The target is a polyhydroxyalkanoic acid system protein from Alphaproteobacteria, or possibly one domain of it.

Target sequence: MSKPVVVTIPHQLGRAEARRRIEEGLGRLTGQFAAMGRTEHAWDGDVMRFAVAAMGQEVTGTIAIADQDVTLNVMLPGFLAMLANKVKGQIQREGQVLLEDKRR

Starting binder: DSLSKAIIRIFILLMALAAIAGYFERNGENEEEMEEVLERFLDSETLEDGLEFFARYIERRGRPHAEEYRRFFRFLLEMLRRVQ

Predicted starting complex, target first:
């Protein structure tokens, strides 16, 4: 049984630009990661569904793009569910870099 | 720029978490130790520090399959350096 982790990261880019930048980031990741694993994604409107597979494990989720934020929904396998709050915190920390840049 | 970097770093984090869990599952290690190691990884000040911590952890343990996980984590560190 998987447990979702939901993190909302604000932005002031607008929906189209945020989508563009997320797709650019995933493109760079996919190109560099190909030797060690797989990434896949598909858009359904402004929601991207993703899967990352490596080392015999898979993590899935979604990224929902809105005008002023993006919301990540990451499905944690049961063995990580006990640490969901810490995982959420780490995701929020990585998103915090985005907030600091935007203030400038 | 910043949004794309944040997304890349988040995905690297997810890859690392999956690989750590896979390492313990594959080696049949104690669940209590897995939780302690994962917690230390997640408590690291930076993603880079966490990746380095786990790479050193598996090197010291010398368990089966350790080399493939060490290569994977060094690869993740290389990817992280390129986005920085």
């Amino acid at each position: 049984m998987s447990k979702p982790v939901v993190v909302t990261i604000p932005h002031q880019l607008g929906r189209a630009e945020a989508r563009r930048r997320i797709e650019e980031g995933l493109g760079r990741l996919t190109g560099q990661f190909a030797a060690m694993g797989r990434t896949e994604h598909a858009w359904d409107g402004d929601v991207m569904r993703f899967a990352v597979a490596a080392m015999g494990q898979e993590v899935t989720g979604t990224i929902a793009i809105a005008d002023q934020d993006v919301t990540l929904n990451v499905m944690l396998p049961g063995f990580l569910a006990m640490l969901a709050n810490k995982v959420k915190g780490q995701i929020q920390r990585e998103g915090q870099v985005l907030l600091e840049d935007k203030r400038r | 720029d910043s949004l794309s970097k944040a997304i890349i770093r988040i995905f690297i984090l997810l890859m690392a978490l999956a690989a750590i869990a896979g390492y313990f599952e594959r080696n049949g290690e104690n669940e209590e130790e897995m939780e302690e190691v994962l917690e230390r990884f997640l408590d690291s000040e930076t993603l880079e520090d966490g990746l380095e911590f786990f790479a050193r952890y598996i090197e010291r343990r010398g368990r089966p399959h350790a080399e493939e996980y060490r290569r994977f984590f060094r690869f993740l560190l290389e990817m992280l350096r390129r986005v920085q």

All structures and effects described here come from computation rather than experiment.

## Mutant 1: L13Y+M79I

In the starting binder, Leu13 lay against target Gln90, and Met79 against target Leu29 and Phe33. With L13Y+M79I, the binder was predicted to hold the target about as firmly, so the starting design remained the parent, the best design so far. The larger tyrosine added target Ile91, while the shorter isoleucine kept Phe33 and traded Leu29 for Gln32. Both sites may be tolerant, or the effects may have cancelled.

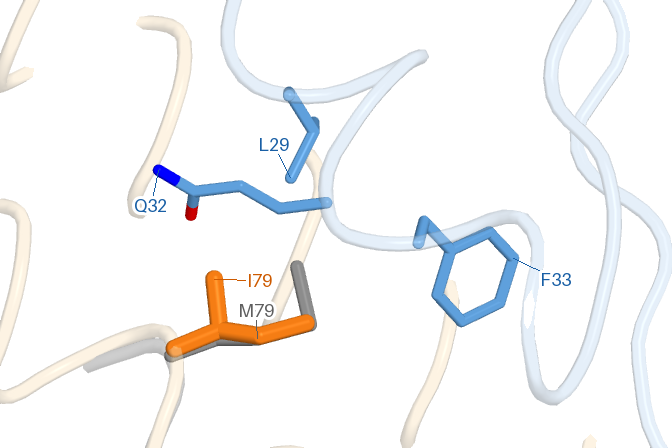
M79I beside target Leu29, Gln32 and Phe33, with the old side chain in gray, the new one in orange and the target's residues in blue. The close-ups each come from a single predicted structure, whose polar contacts are dashed; the discussion ignores those that don't recur across predictions.

## Mutant 2: A18L+A21V

Both alanines sat on the binder's first helix, Ala18 touching target Gln57 and Ala21 touching target Phe79. Predicted binding moved upward with A18L+A21V, and this mutant became the parent. Leu18 spread across the target's strands at Val52, Ala53, Gln57, Glu58 and Val59, while Val21 kept Phe79 and added Gln57 and Leu80. The larger nonpolar side chains probably buried surface that the alanines could not reach, though neither edit was tried alone.

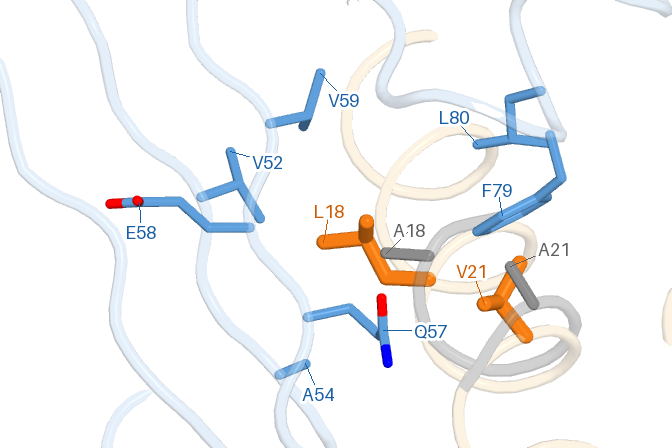
A18L+A21V with target Val52, Ala54, Gln57, Glu58, Val59, Phe79 and Leu80.

## Mutant 3: E45P

Binder Glu45 sat in a loop and had no lasting contact with the target. Given E45P, the model expected essentially unaltered binding, and the parent was kept. Proline made no lasting contact either. It can stiffen a loop, but any such effect brought no evident benefit here.

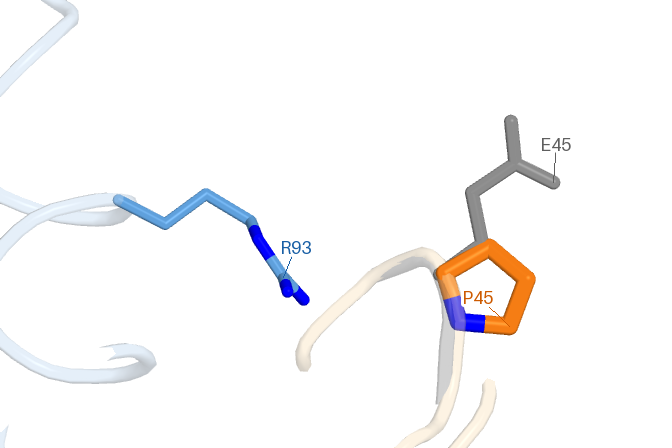
E45P with target Arg93.

## Mutant 4: Y69H+R82K

On the binder's fourth helix, Tyr69 rested on target Met55 and Arg82 grazed target Gln32. With Y69H+R82K, the modelled hold on the target was about as firm, and neither edit was kept. Histidine still rested on Met55, while lysine made no persistent contact. A smaller ring apparently sufficed, and the arginine had little to lose.

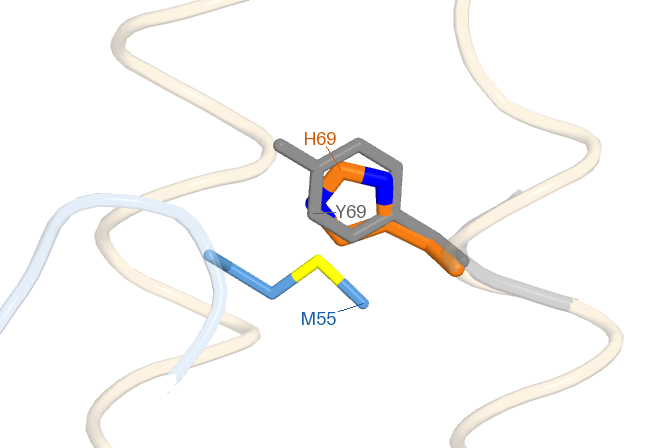
Y69H with target Met55.

## Mutant 5: E31D

Glu31, on the binder's second helix, had no consistent partner on the target. Predicted binding moved neither up nor down with E31D, so the parent stood. Aspartate only brushed target Phe79. Shortening a peripheral side chain while keeping its charge probably changed too little to matter.

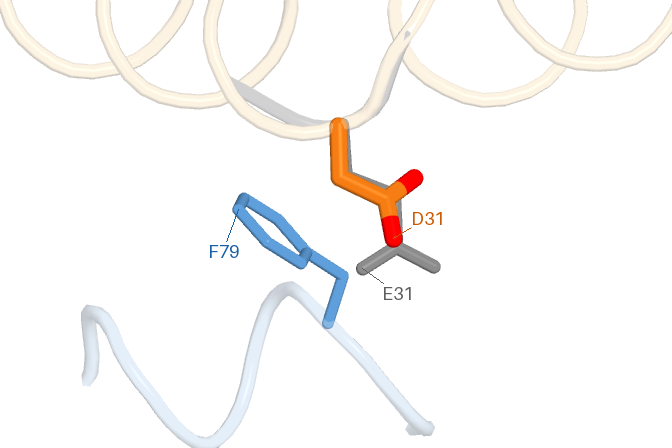
E31D with target Phe79.

## Mutant 6: L14V+D43W

Binder Leu14 nestled against target Val59 and Val74, and binder Asp43 formed a salt bridge with target Lys86. Given L14V+D43W, the model expected diminished binding, and the edits were dropped. Valine reached only Val59, and tryptophan gave up the salt bridge without finding a stable contact. Binder Ile7 also lost target Leu26 and Ile63, and binder Ile8 lost target Gly25. Looser packing along the first helix, the missing charge pair, or both could account for the decline.

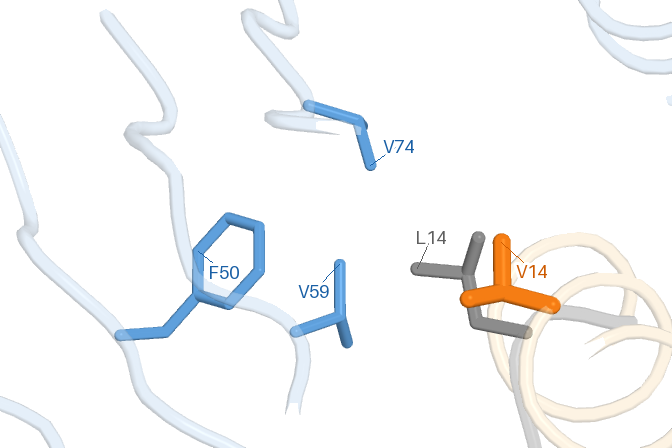
L14V with target Phe50, Val59 and Val74.

## Mutant 7: A19G

Ala19, on the binder's first helix, made only glancing contact with target Met55. With A19G, the binder was predicted to hold the target more firmly, and this mutant became the parent. Glycine likewise just skimmed Met55. Elsewhere, binder Leu14 regained a contact with target Phe50 that had been lost in mutant 2, while binder Glu68 left Met55. Glycine usually destabilizes a helix, but removing the methyl group may have let this one settle better against the target. The contacts did not establish the cause.

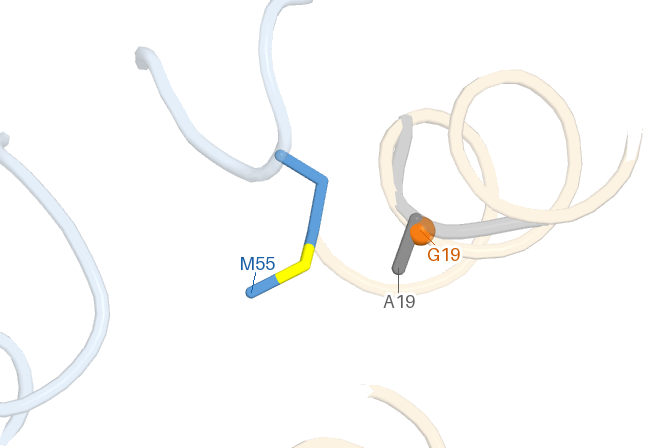
A19G with target Met55.

## Mutant 8: R9K

Binder Arg9 lay along target Glu94 and formed a salt bridge with it. R9K left predicted binding level and was not carried forward. Lysine stayed against Glu94 but lacked the bridge, suggesting that this particular charge pair contributed little.

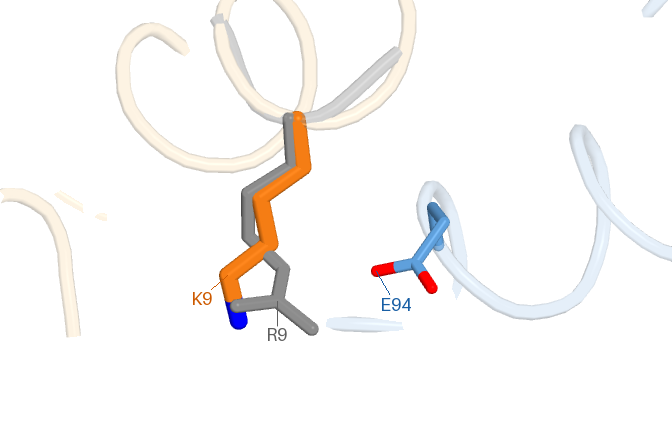
R9K with target Glu94.

## Mutant 9: E31D

E31D was tried again, now in a parent whose Glu31 leaned on target Phe79. Given this edit, the model expected much the same binding, and glutamate was retained. The shorter aspartate hardly reached Phe79, so contact between an acidic side chain and that ring seemed to be worth little.

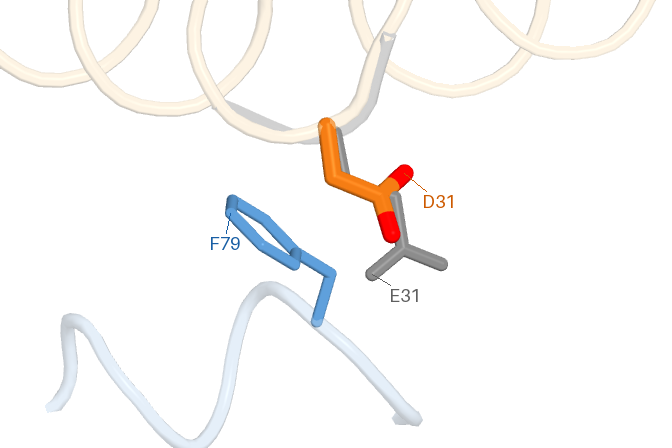
E31D with target Phe79.

## Mutant 10: E35I

Glu35, on the binder's second helix, lightly touched target Met82 and Leu83. With E35I, the binder was predicted to hold the target about as firmly, and the parent stayed. Isoleucine settled against Met82. That was a sensible nonpolar pairing, but perhaps it buried too little surface to help.

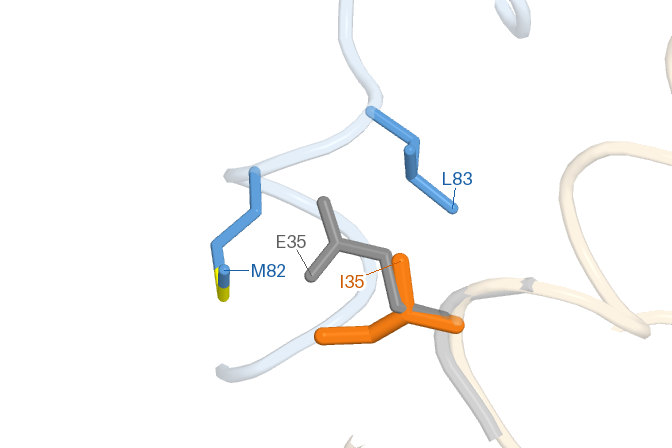
E35I with target Met82 and Leu83.

## Mutant 11: E45P

Binder Glu45 still had no regular contact with the target when E45P was repeated in the newer parent. Predicted binding showed no clear movement, and the edit was set aside. Proline also stayed clear of the target, supporting the view that this loop side chain lay outside the interface.

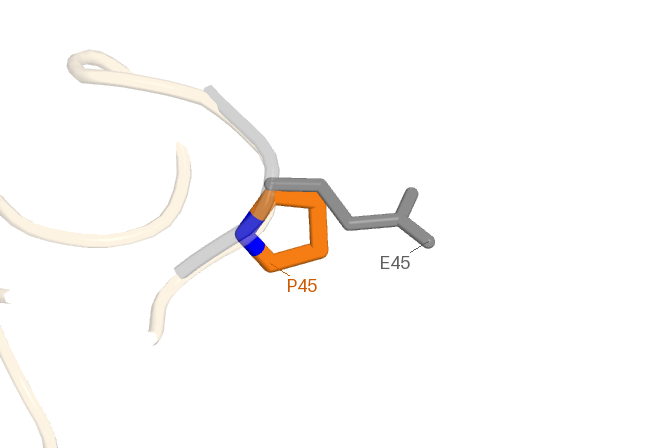
Close-up of E45P, with no target residue near enough to be drawn.

## Mutant 12: G50K

Gly50, on the binder's third helix, did not engage the target. Given G50K, the model expected binding to be largely unchanged, so glycine stayed. The lysine lay against target Gln90 and hydrogen-bonded to it, and binder Leu42 also picked up Gln90. However, binder Glu39 and Leu42 no longer packed against target Lys86, and binder Leu14 lost target Phe50. The gains may simply have offset the losses.

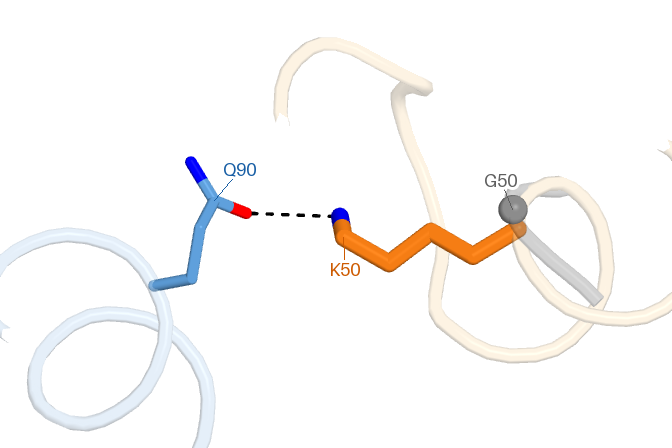
G50K with target Gln90.

## Mutant 13: S2P+M15I

Binder Ser2 touched target Leu98, and binder Met15 reached target Leu29, Phe33 and Val52. With S2P+M15I, the binder was predicted to hold the target less firmly, and both edits were discarded. Proline kept Leu98, whereas isoleucine kept Phe33 and Val52 but lost Leu29. Binder Leu13 also slipped off target Ile91. The branched isoleucine plausibly fitted this nonpolar patch less well than the long, flexible methionine, although an effect of proline could not be excluded.

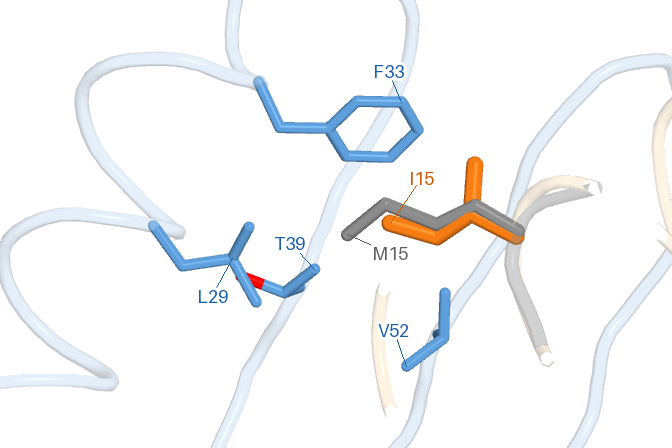
M15I with target Leu29, Phe33, Thr39 and Val52.

## Mutant 14: L13D

Binder Leu13 lay against target Gln90 and Ile91. Predicted binding held steady with L13D, and the parent was unchanged. Aspartate kept only Gln90, and a few other contacts along the first helix fell away. Since tyrosine had also been tolerated in mutant 1, this position probably sat at a partly exposed rim, where size and charge mattered little.

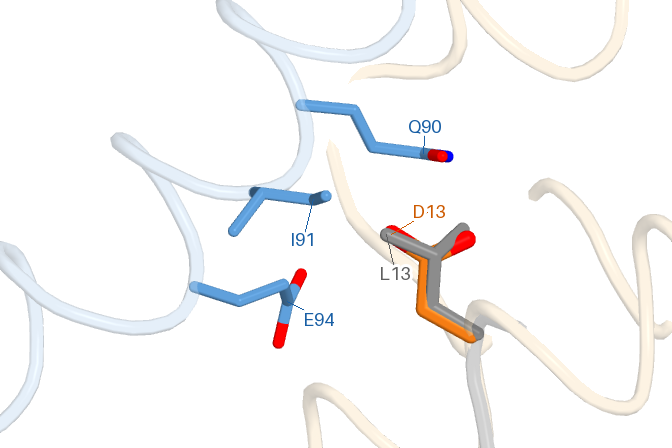
L13D with target Gln90, Ile91 and Glu94.

## Mutant 15: S4G+F75R

Binder Ser4 grazed target Arg21 and Gly25, while Phe75, on the fourth helix, covered target Gln32, Phe33 and Met36. Given S4G+F75R, the model expected roughly unaltered binding, and neither edit was adopted. Glycine just brushed Arg21, and arginine kept only Met36, while binder Met79 picked up Gln32. The ring at position 75 thus appeared dispensable, perhaps because other binder residues also covered Phe33.

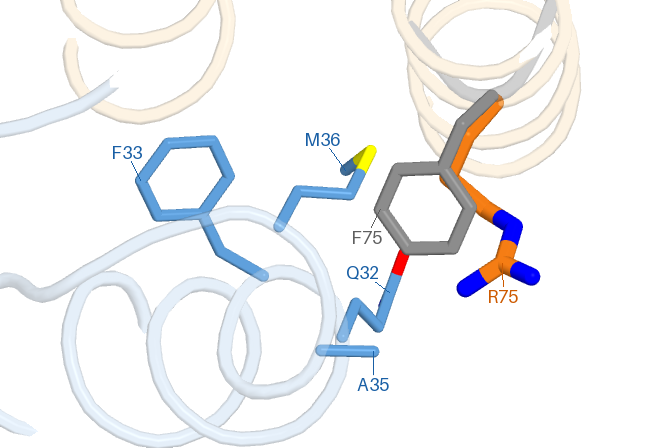
F75R with target Gln32, Phe33, Ala35 and Met36.

## Mutant 16: S2A+F72N

Binder Ser2 rested on target Leu98, and binder Phe72 sat among target Phe33, Met36, Ala54 and Met55. With S2A+F72N, the modelled hold on the target was less firm, so the parent was kept. Alanine scarcely met Leu98, and the small, polar asparagine kept the methionines but lost Phe33 and Ala54. Losing the ring from this nonpolar cluster was the likelier cause, since Ser2's contact had come and gone in earlier mutants without evident effect. The edits were not tested separately, however.

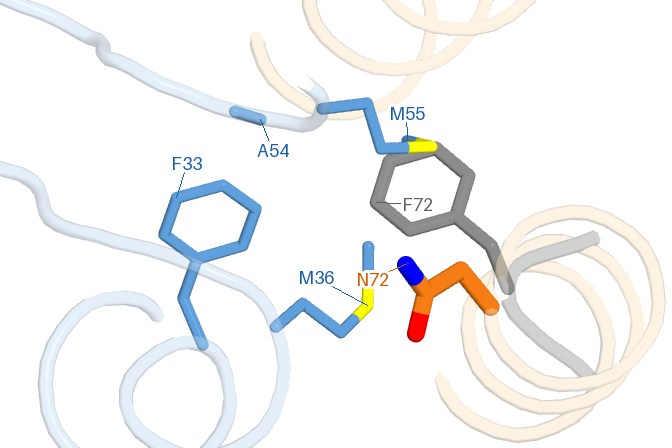
F72N with target Phe33, Met36, Ala54 and Met55.

## Mutant 17: M15G+F75W

Binder Met15 lay against target Leu29, Phe33 and Val52, and binder Phe75 against target Gln32, Phe33 and Met36. Predicted binding moved downward with M15G+F75W, and the pair was dropped. Glycine lost all of methionine's contacts, whereas tryptophan kept those of phenylalanine and added a hydrogen bond to the backbone of Gln32. Together with mutant 13, this pointed to the vacated space at position 15, though neither mutant isolated that site.

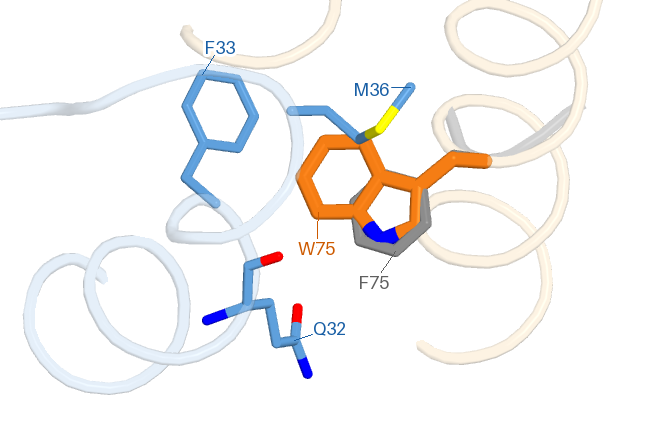
F75W with target Gln32, Phe33 and Met36.

## Mutant 18: R9K+E25K

Binder Arg9 formed its salt bridge with target Glu94, and binder Glu25 hydrogen-bonded to target Gln57. Given R9K+E25K, the model expected about the same binding, and the parent stood. Each lysine stayed against the same target residue, but the salt bridge and hydrogen bond were gone. As R9K alone had been neutral, the bond to Gln57 probably mattered little too.

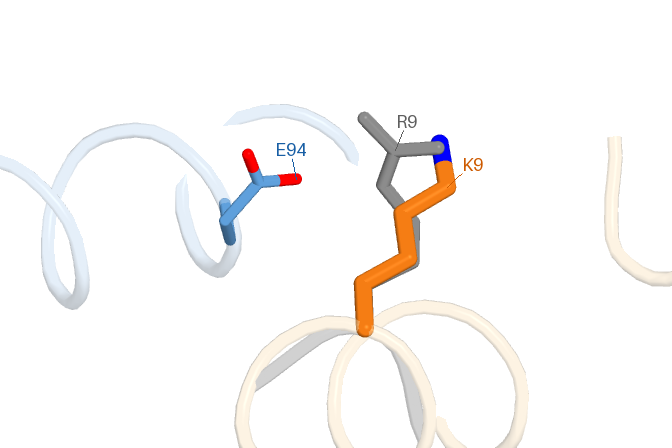
R9K with target Glu94.

## Mutant 19: L38K

Leu38, on the binder's second helix, was tucked against target Leu80 and Leu83. With L38K, the binder was predicted to hold the target less firmly, and leucine was retained. Lysine kept Leu83 and hydrogen-bonded to the backbone of target Phe79, but it lost Leu80, and binder Met34 came away from Phe79. The new bond probably could not make up for lost packing and a charge placed on a nonpolar surface.

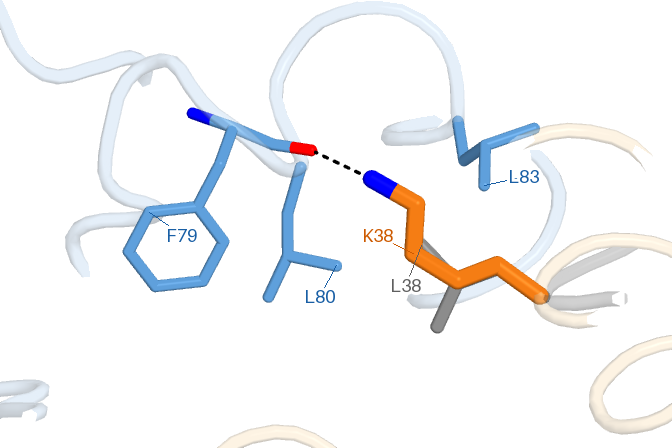
L38K with target Phe79, Leu80 and Leu83.

## What the predictions favor

The best design overall was mutant 7, carrying A18L+A19G+A21V. It was predicted to bind better than the starting design, and its interface was modelled with confidence.

Final binder: DSLSKAIIRIFILLMALLGIVGYFERNGENEEEMEEVLERFLDSETLEDGLEFFARYIERRGRPHAEEYRRFFRFLLEMLRRVQ

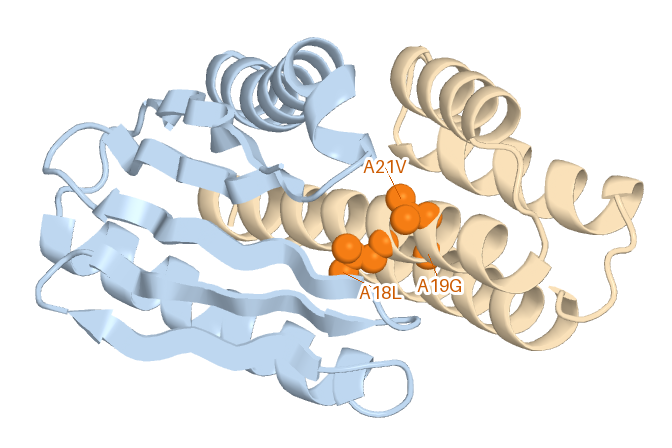
The whole final complex, with the target in pale blue, the binder in pale orange and the side chains that differ from the start as orange spheres.

The predictions favored a broad nonpolar face on the binder's first helix. Binder Leu3, Ile7, Ile10, Phe11 and Leu17 were never edited, but they lay against hydrophobic target residues including Ile22, Leu26, Phe50, Ile63, Leu72, Val87 and Ile91. The gains came further along that helix: leucine at 18 with valine at 21, covering the target around Val52, Gln57, Val59 and Leu80, and then glycine at 19 beside target Met55.

They also favored leucine at binder position 38, against target Leu80 and Leu83, where lysine alone lowered predicted binding. Less certainly, because the evidence came from paired edits, they favored leucine at 14, methionine at 15 and phenylalanine at 72, the last two both meeting target Phe33. The acid at binder position 43, facing target Lys86, was worth keeping on similarly indirect evidence.

Binder positions 9, 13, 25, 31, 35, 45, 50, 69 and 75 accepted the substitutions described without clear gain, and no added hydrogen bond brought a predicted improvement. Above all, the predictions favored covering this target's nonpolar patches with well-fitting hydrophobic side chains, and avoiding shorter, polar or charged replacements at binder positions 14, 15, 38 and 72.